An exposed tryptophan, just ahead of the active-site cysteines, marks the surface of Megasphaera thioredoxin against which this nanobody is designed. All structures and binding outcomes described here are computed, not measured.

Target sequence: MEYKFTSDNFQQEVLESKEPVMIDFYADWCGPCQMMGPVVANFAEEYAGKVKIGKVNTDAEPQLAKDYQVMSIPNFVFIKDGKVVDQAIGAVSADALKEKLDALL

Starting nanobody: EVQLVESGGGLVQAGGSLRLFCAASGFTFDDYESAWLRQAPGKRREWVALISDGGDARYAKSVKDRFTISRDNAKNTVSLQMNSLKPEDTAIYFCAKAVHESNHFKASWGQGTQVTVSS

Predicted starting complex, target first:
Amino acid sequence: MEYKFTSDNFQQEVLESKEPVMIDFYADWCGPCQMMGPVVANFAEEYAGKVKIGKVNTDAEPQLAKDYQVMSIPNFVFIKDGKVVDQAIGAVSADALKEKLDALL
Amino acid sequence: EVQLVESGGGLVQAGGSLRLFCAASGFTFDDYESAWLRQAPGKRREWVALISDGGDARYAKSVKDRFTISRDNAKNTVSLQMNSLKPEDTAIYFCAKAVHESNHFKASWGQGTQVTVSS
Repeated sequence: MEYKFTSDNFQQEVLESKEPVMIDFYADWCGPCQMMGPVVANFAEEYAGKVKIGKVNTDAEPQLAKDYQVMSIPNFVFIKDGKVVDQAIGAVSADALKEKLDALL
Repeated sequence: EVQLVESGGGLVQAGGSLRLFCAASGFTFDDYESAWLRQAPGKRREWVALISDGGDARYAKSVKDRFTISRDNAKNTVSLQMNSLKPEDTAIYFCAKAVHESNHFKASWGQGTQVTVSS
């Protein structure tokens, strides 16, 4: 199940997470972001209990996007123990995302 | 480089209409996806309407059938016709455009124009 990360819950849900986290930075009007939606949703089910998977709306959360140097979307930021450990920029393949998710485990 | 300037905002009574305009310099709108976003007091910025580089329009549910986005390539402008306005439409409205790449998307916004709908 995908999480919705906002500036209100980011500390608790991402920075204090005991699980590794993948953040999908997106916008509602971003075509490539929408193409990735089903892929990310399937991984959220597959990695439940292993990796916390959620999304940040960059239109709604411009400061979060700036804090993580997100200059283009979709942008996938991988976090372990509150620190960025990897990143994937663009509508990458499902295999590419899966490889990075498995590396968190 | 690219500049986006919104205009046409103002005060309008509920049920009324208003038309916003976005002028661009340094690019032509027909090469980009363009959008209107808005930020109401105390709320996060949200997408409102989109017009693709091919001219197809899409809308957020909250404004569908009341707002119309259009592009005038001769004047190099994008506009938003807002009908049946409600107090909850009160917001700063931003014009945006996006570089449309095959696998990623980079957007920029103007400074915004204030729309206030009185009850």

Numbering runs sequentially along each chain and follows no antibody scheme. Initially, binder residues A35, W47, A96, A98, F105 and A107 surround that tryptophan, target W29. In CDR3, N103 and F105 form backbone hydrogen bonds with target A91 and I73, respectively, while framework R44 forms salt bridges with target D8 and E61. Each step mutates the template, meaning the best design so far.

Step 1, S34K+F105Y+A107M, comes out far behind in the prediction. All three original residues touch target W29, S34 only faintly, and F105 also meets target C30, P32 and I73. The variant has no reliable modelled placement. The longer side chains may crowd the tryptophan, but their effects cannot be separated.

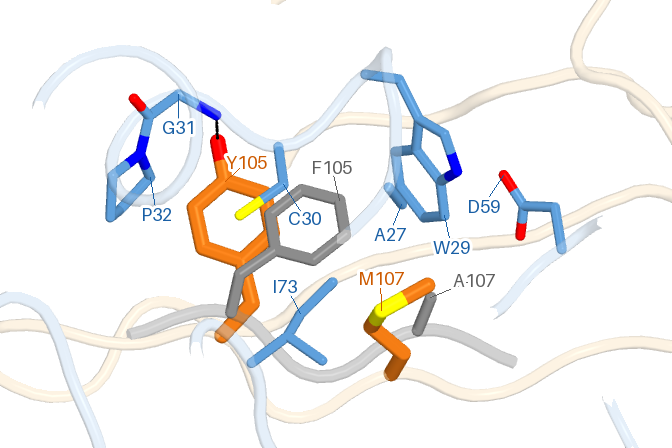
F105Y and A107M near target W29, C30, P32 and I73, with old side chains gray, new ones orange and target residues blue. Each close-up shows one of several predicted models, with close polar atoms joined by dashes; some don't hold up in repeat predictions, and the text doesn't count them.

Step 2, L50I+K106R+A107I, is predicted to be beneficial and becomes the template. In CDR2, I50 rests against target W29, which leucine only grazes. Binder position 107 trades its contact with that tryptophan for one with target I73 and gains a backbone hydrogen bond to target M71. R106, like the lysine, only skims target M71 and S72. Elsewhere, binder R45 and H104 gain contacts while R44, W47 and F105 lose some. The branched isoleucines plausibly fit this hydrophobic surface better, although the step isolates neither.

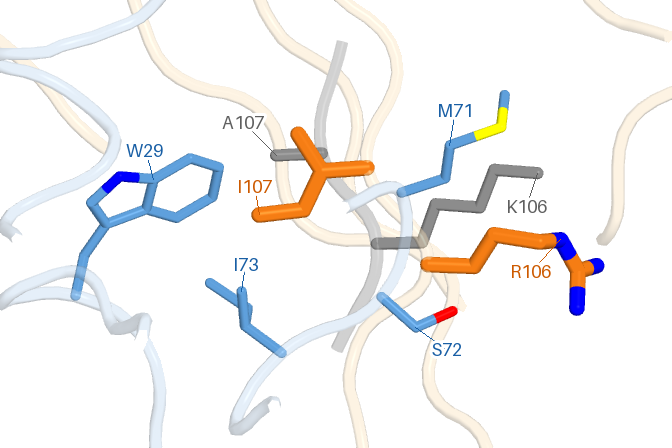
A107I and K106R beside target W29, M71, S72 and I73.

In step 3, H104Y+F105Y is predicted to be neutral, and the template stands. Y104 keeps the histidine's contacts with target S72 and I89 but loses target G90. Y105 reproduces the phenylalanine's contacts with target W29, C30 and P32, consistent with one aromatic ring standing in for another.

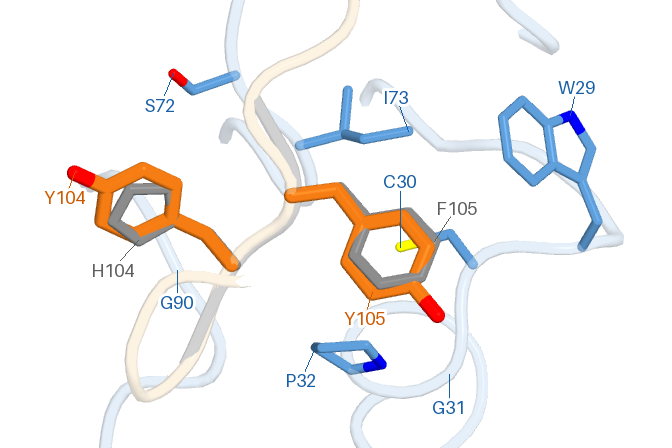
H104Y and F105Y with target W29, P32, S72 and I73.

Step 4 makes H104Y alone, which comes out about level in the prediction and is not kept. Either ring lies against target S72, I89 and G90, so the larger tyrosine appears to find nothing extra there.

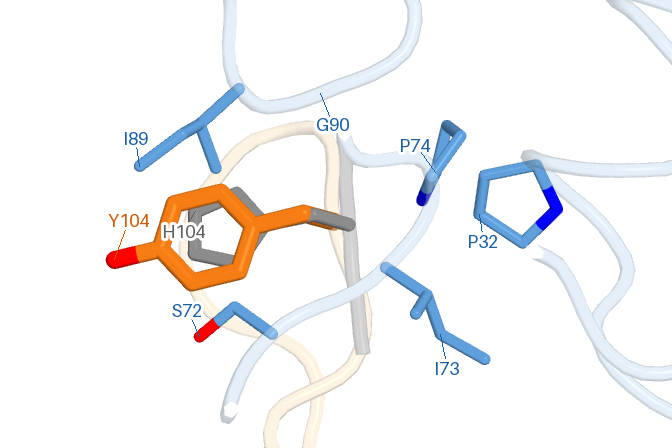
H104Y beside target S72, I89 and G90.

For A57T+H104Y+F105Y, step 5, the predicted effect is again neutral, leaving the template unchanged. Position 57 in CDR2 makes no lasting contact with either side chain, and Y104 loses target G90. Y105 gives up target W29 and gains a hydrogen bond to the backbone of target G31. That new bond brings no net advantage in this combination.

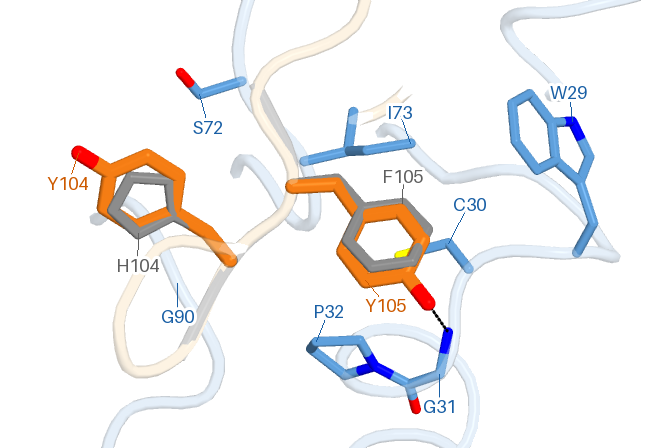
F105Y and H104Y near target W29, G31, P32 and S72.

Step 6, R58F+A98Y+F105N, is predicted to be strongly deleterious. In the template, R58 of CDR2 brushes target W29, A98 sits against it, and F105 covers it together with target C30 and P32. No dependable complex emerges for the variant. Added bulk at 98 and loss of the ring at 105 are both plausible causes.

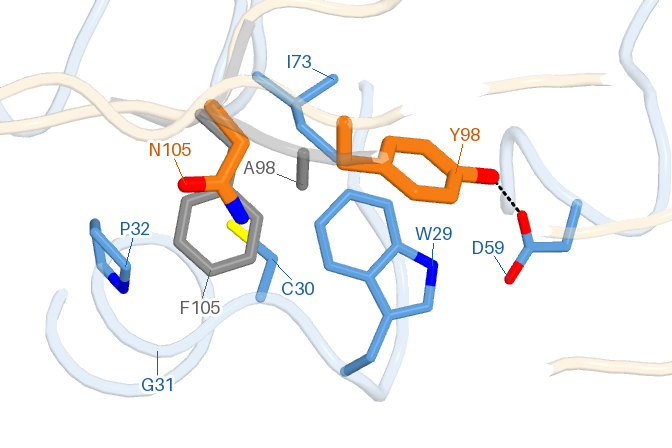
F105N and A98Y with target W29, C30, P32 and D59.

E33Y+F105S, in step 7, also falls far behind in the prediction. E33 in CDR1 has only marginal contact with target W29, whereas F105 spans the active-site loop, and the mutated binder cannot be placed with confidence. Serine probably leaves that nonpolar patch uncovered, though the large tyrosine at 33 may contribute.

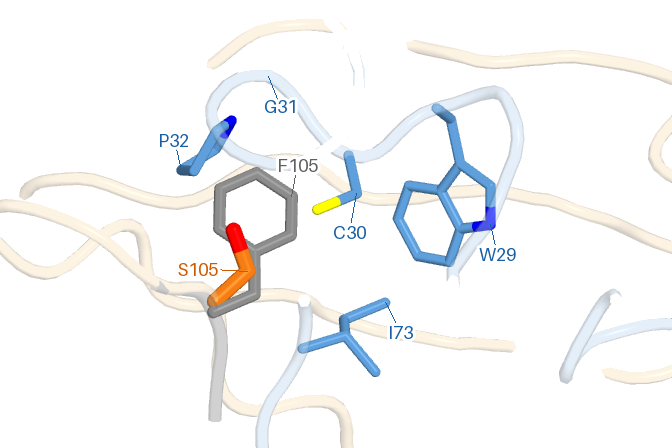
F105S facing target W29, C30, P32 and I73.

Step 8, I50W, comes out behind in the prediction and is dropped. Tryptophan maintains the isoleucine's contact with target W29, and binder I107 now reaches that residue too. The contacts do not explain the loss, though the broad indole may fit the space less well.

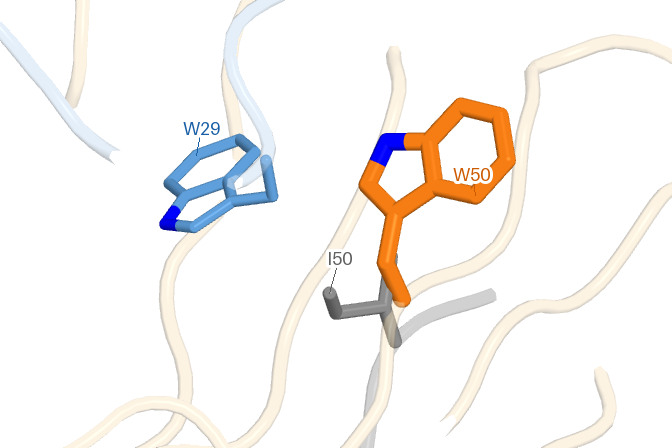
I50W next to target W29.

In step 9, S52D+F105Y comes out ahead in the prediction, and both mutations enter the template. Neither serine nor aspartate at 52, in CDR2, holds a stable contact with the target. Y105 retains target C30 and P32 and the backbone bond to target I73, but loses target W29. These contacts offer no clear reason for the gain. F105Y also appears in neutral combinations and S52D is untested alone, so the credit belongs to the pair.

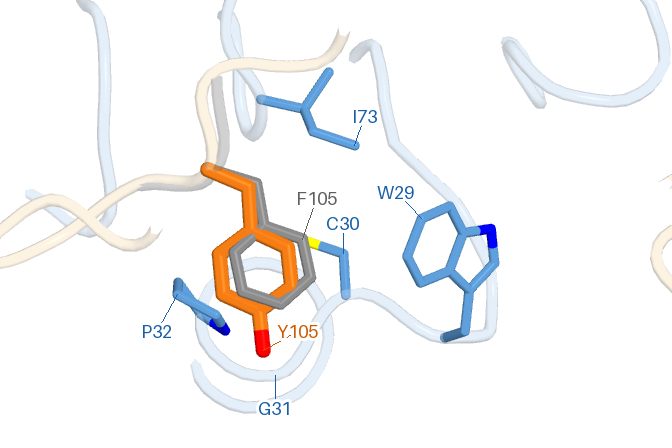
F105Y alongside target W29, C30, G31, P32 and I73.

Step 10, E33D, is predicted to be beneficial and is carried forward. Where glutamate only skims target W29, aspartate settles against it. The charge is unchanged and the side chain is one methylene shorter, which suggests that a compact residue fits better beside the indole.

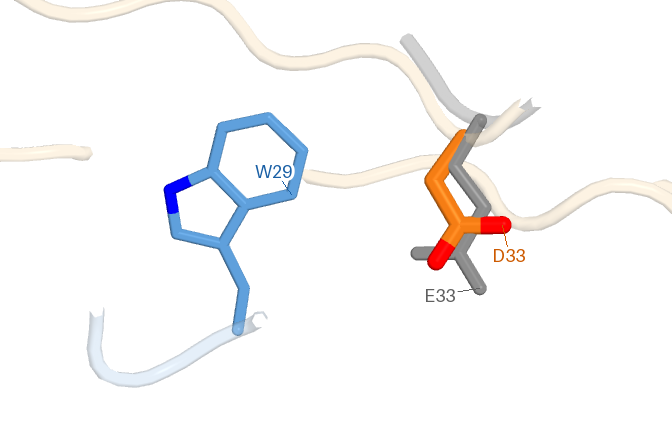
E33D next to target W29.

The prediction for step 11, I107W, is strongly deleterious. In the current template, I107 touches both target W29 and I73 while its backbone bonds to target M71. With tryptophan, no convincing binding arrangement is found. Because this mutation stands alone, it suggests that the space between those hydrophobic residues cannot accommodate a large ring.

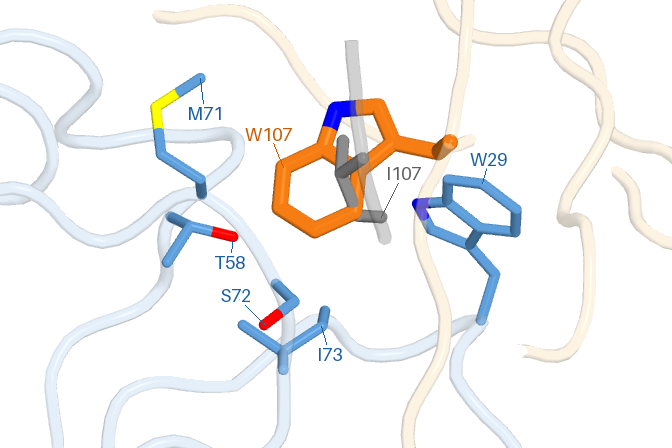
I107W among target W29, T58, M71 and I73.

Step 12, the reversion I50L, comes out far behind in the prediction. Both isomers contact target W29 here, so the presence of a contact does not account for the difference. Isoleucine branches nearer the backbone and may present a better shape to the indole. The result supports a contribution from L50I in step 2, although the template has since changed.

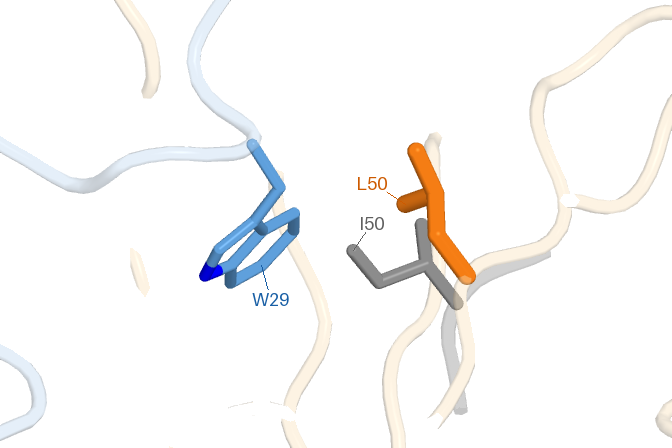
I50L beside target W29.

In step 13, A35D+I107L is predicted to be strongly deleterious. Binder A35, in CDR1, and I107 both line the space around target W29, and the variant yields no trustworthy complex. Burying a carboxylate in place of a methyl group is usually costly, but the altered branching at 107 could also matter.

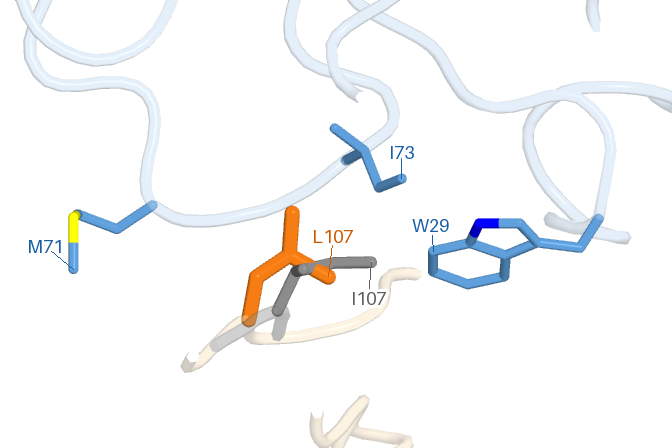
I107L with target W29, M71 and I73.

Step 14, N103F+H104Y+I107V, lands far behind the template in the prediction. F103 keeps the backbone bond to target A91 but loses contact with target G90, which Y104 picks up. V107 preserves the isoleucine's partners. Such modest shifts explain little, though an exposed phenyl ring at 103 or looser filling at 107 could be responsible.

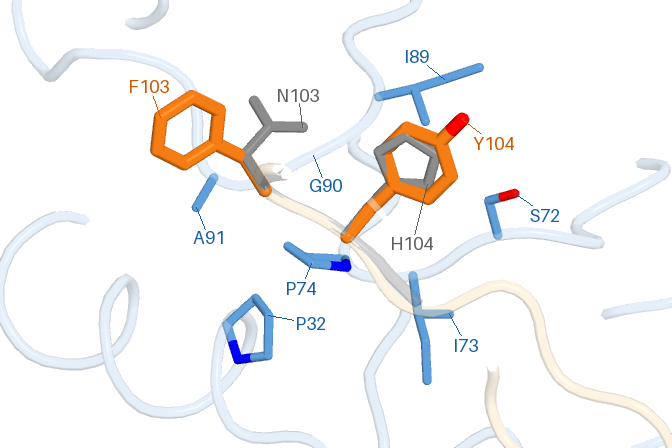
H104Y and N103F near target S72, I89, G90 and A91.

Step 15 applies H104Y to the current template and is predicted to be neutral. Both rings contact target S72 and I89, and binder N103 gains a further hydrogen bond to the backbone of target A91. As in step 5, an added bond gives no overall gain, and histidine stays.

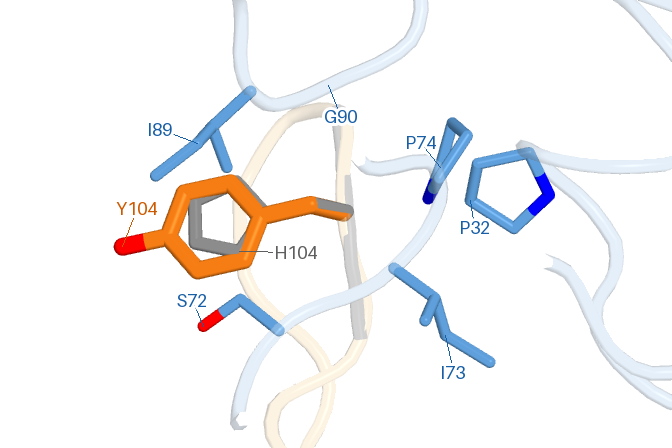
H104Y with target S72, P74, I89 and G90.

With A96D+Y105R+R106S, step 16 is strongly deleterious in the prediction. D96 still touches target W29 but brings a negative charge close to target D59, whose backbone loses its hydrogen bond from binder R45. R105 keeps target P32 and the bond to target I73 while losing target C30, and position 106 remains peripheral. Charge repulsion and the missing aromatic ring are both reasonable explanations.

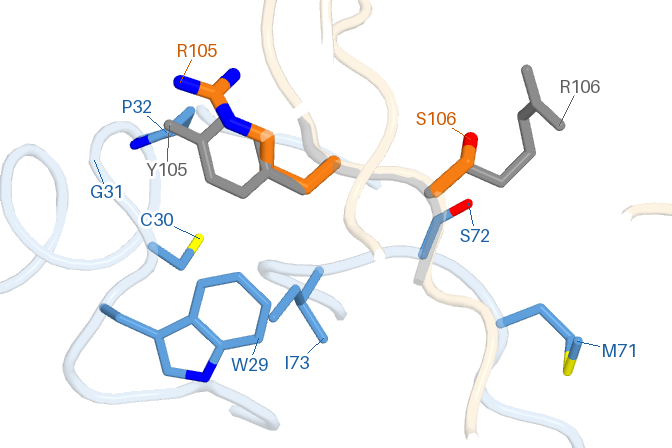
Y105R and R106S near target C30, P32, M71 and S72.

Step 17, D33W+R106L+I107M, comes out far behind in the prediction. It replaces two residues that rest on target W29, along with the lightly engaged R106, and leaves the binder without a well-defined position. Crowding at 33 would agree with the preference for aspartate over glutamate, while flexible methionine may substitute poorly for isoleucine.

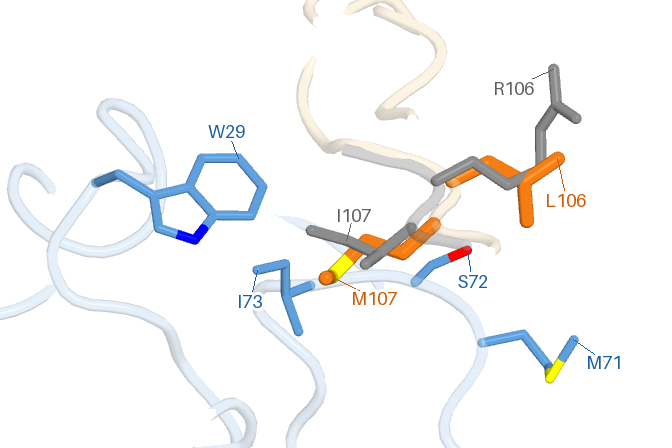
I107M and R106L beside target W29, M71, S72 and I73.

N103F+H104Y+R106K, step 18, is predicted to be strongly deleterious. Contact with target G90 again passes from binder position 103 to 104, K106 remains at the edge of the interface, and Y105 gains target W29. Since H104Y alone is neutral and R106K preserves charge, N103F is the likeliest cause, although it is not isolated.

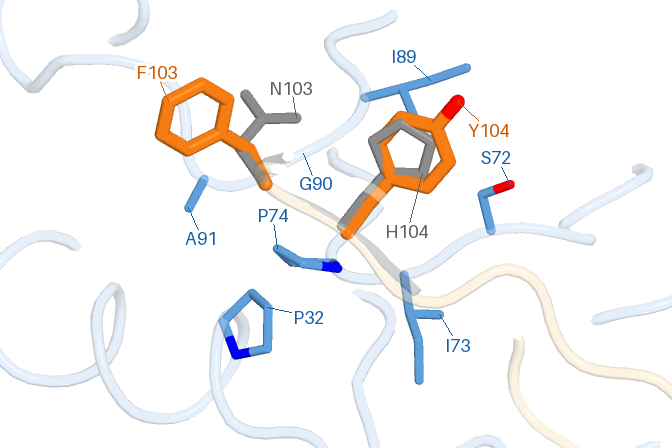
N103F and H104Y facing target S72, I89, G90 and A91.

In step 19, S34E+N103I falls far behind in the prediction. E34 loses the serine's faint contact with target W29, while I103 retains target G90 and A91, including the backbone bond. The contacts leave the size of the loss unexplained. Either a new charge at 34 or a nonpolar residue at 103 may be unfavorable.

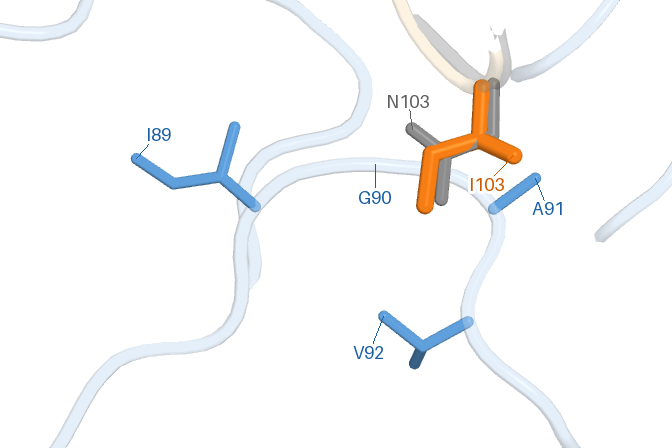
N103I near target I89, G90, A91 and V92.

The best design is the template from step 10, which carries E33D+L50I+S52D+F105Y+K106R+A107I. It comes out far ahead of the starting nanobody in the prediction, with a confidently modelled interface.

Final sequence: EVQLVESGGGLVQAGGSLRLFCAASGFTFDDYDSAWLRQAPGKRREWVAIIDDGGDARYAKSVKDRFTISRDNAKNTVSLQMNSLKPEDTAIYFCAKAVHESNHYRISWGQGTQVTVSS

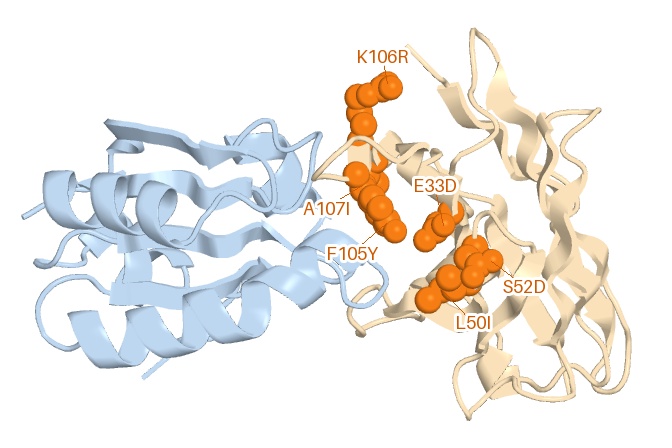
The final complex, with the target pale blue, the binder pale orange and side chains that differ from the start as orange spheres.

The predictions favor a binder that encloses target W29 with compact side chains: aspartate at 33, isoleucine at 50 and 107, and the retained alanines at 35, 96 and 98. Shape appears to matter as well as hydrophobicity, since even leucine is a poor replacement at 50. Along CDR3, the favored design bonds the backbones of 103, 105 and 107 to target A91, I73 and M71, respectively. It keeps asparagine at 103, accepts histidine or tyrosine at 104, and lays an aromatic ring at 105 over target C30 and P32. Framework R44 and R45, never varied, engage the acidic region around target D8, D59 and E61. Binder D52 and R106 are retained without evidence of an individual benefit.

The clearest things to avoid are tryptophan at 50 or 107 and leucine at 50. With less certainty, because these mutations come in combinations, the predictions also disfavor large rings at 33 or 98, charges at 34, 35 or 96, hydrophobic residues at 103, and nonaromatic residues at 105.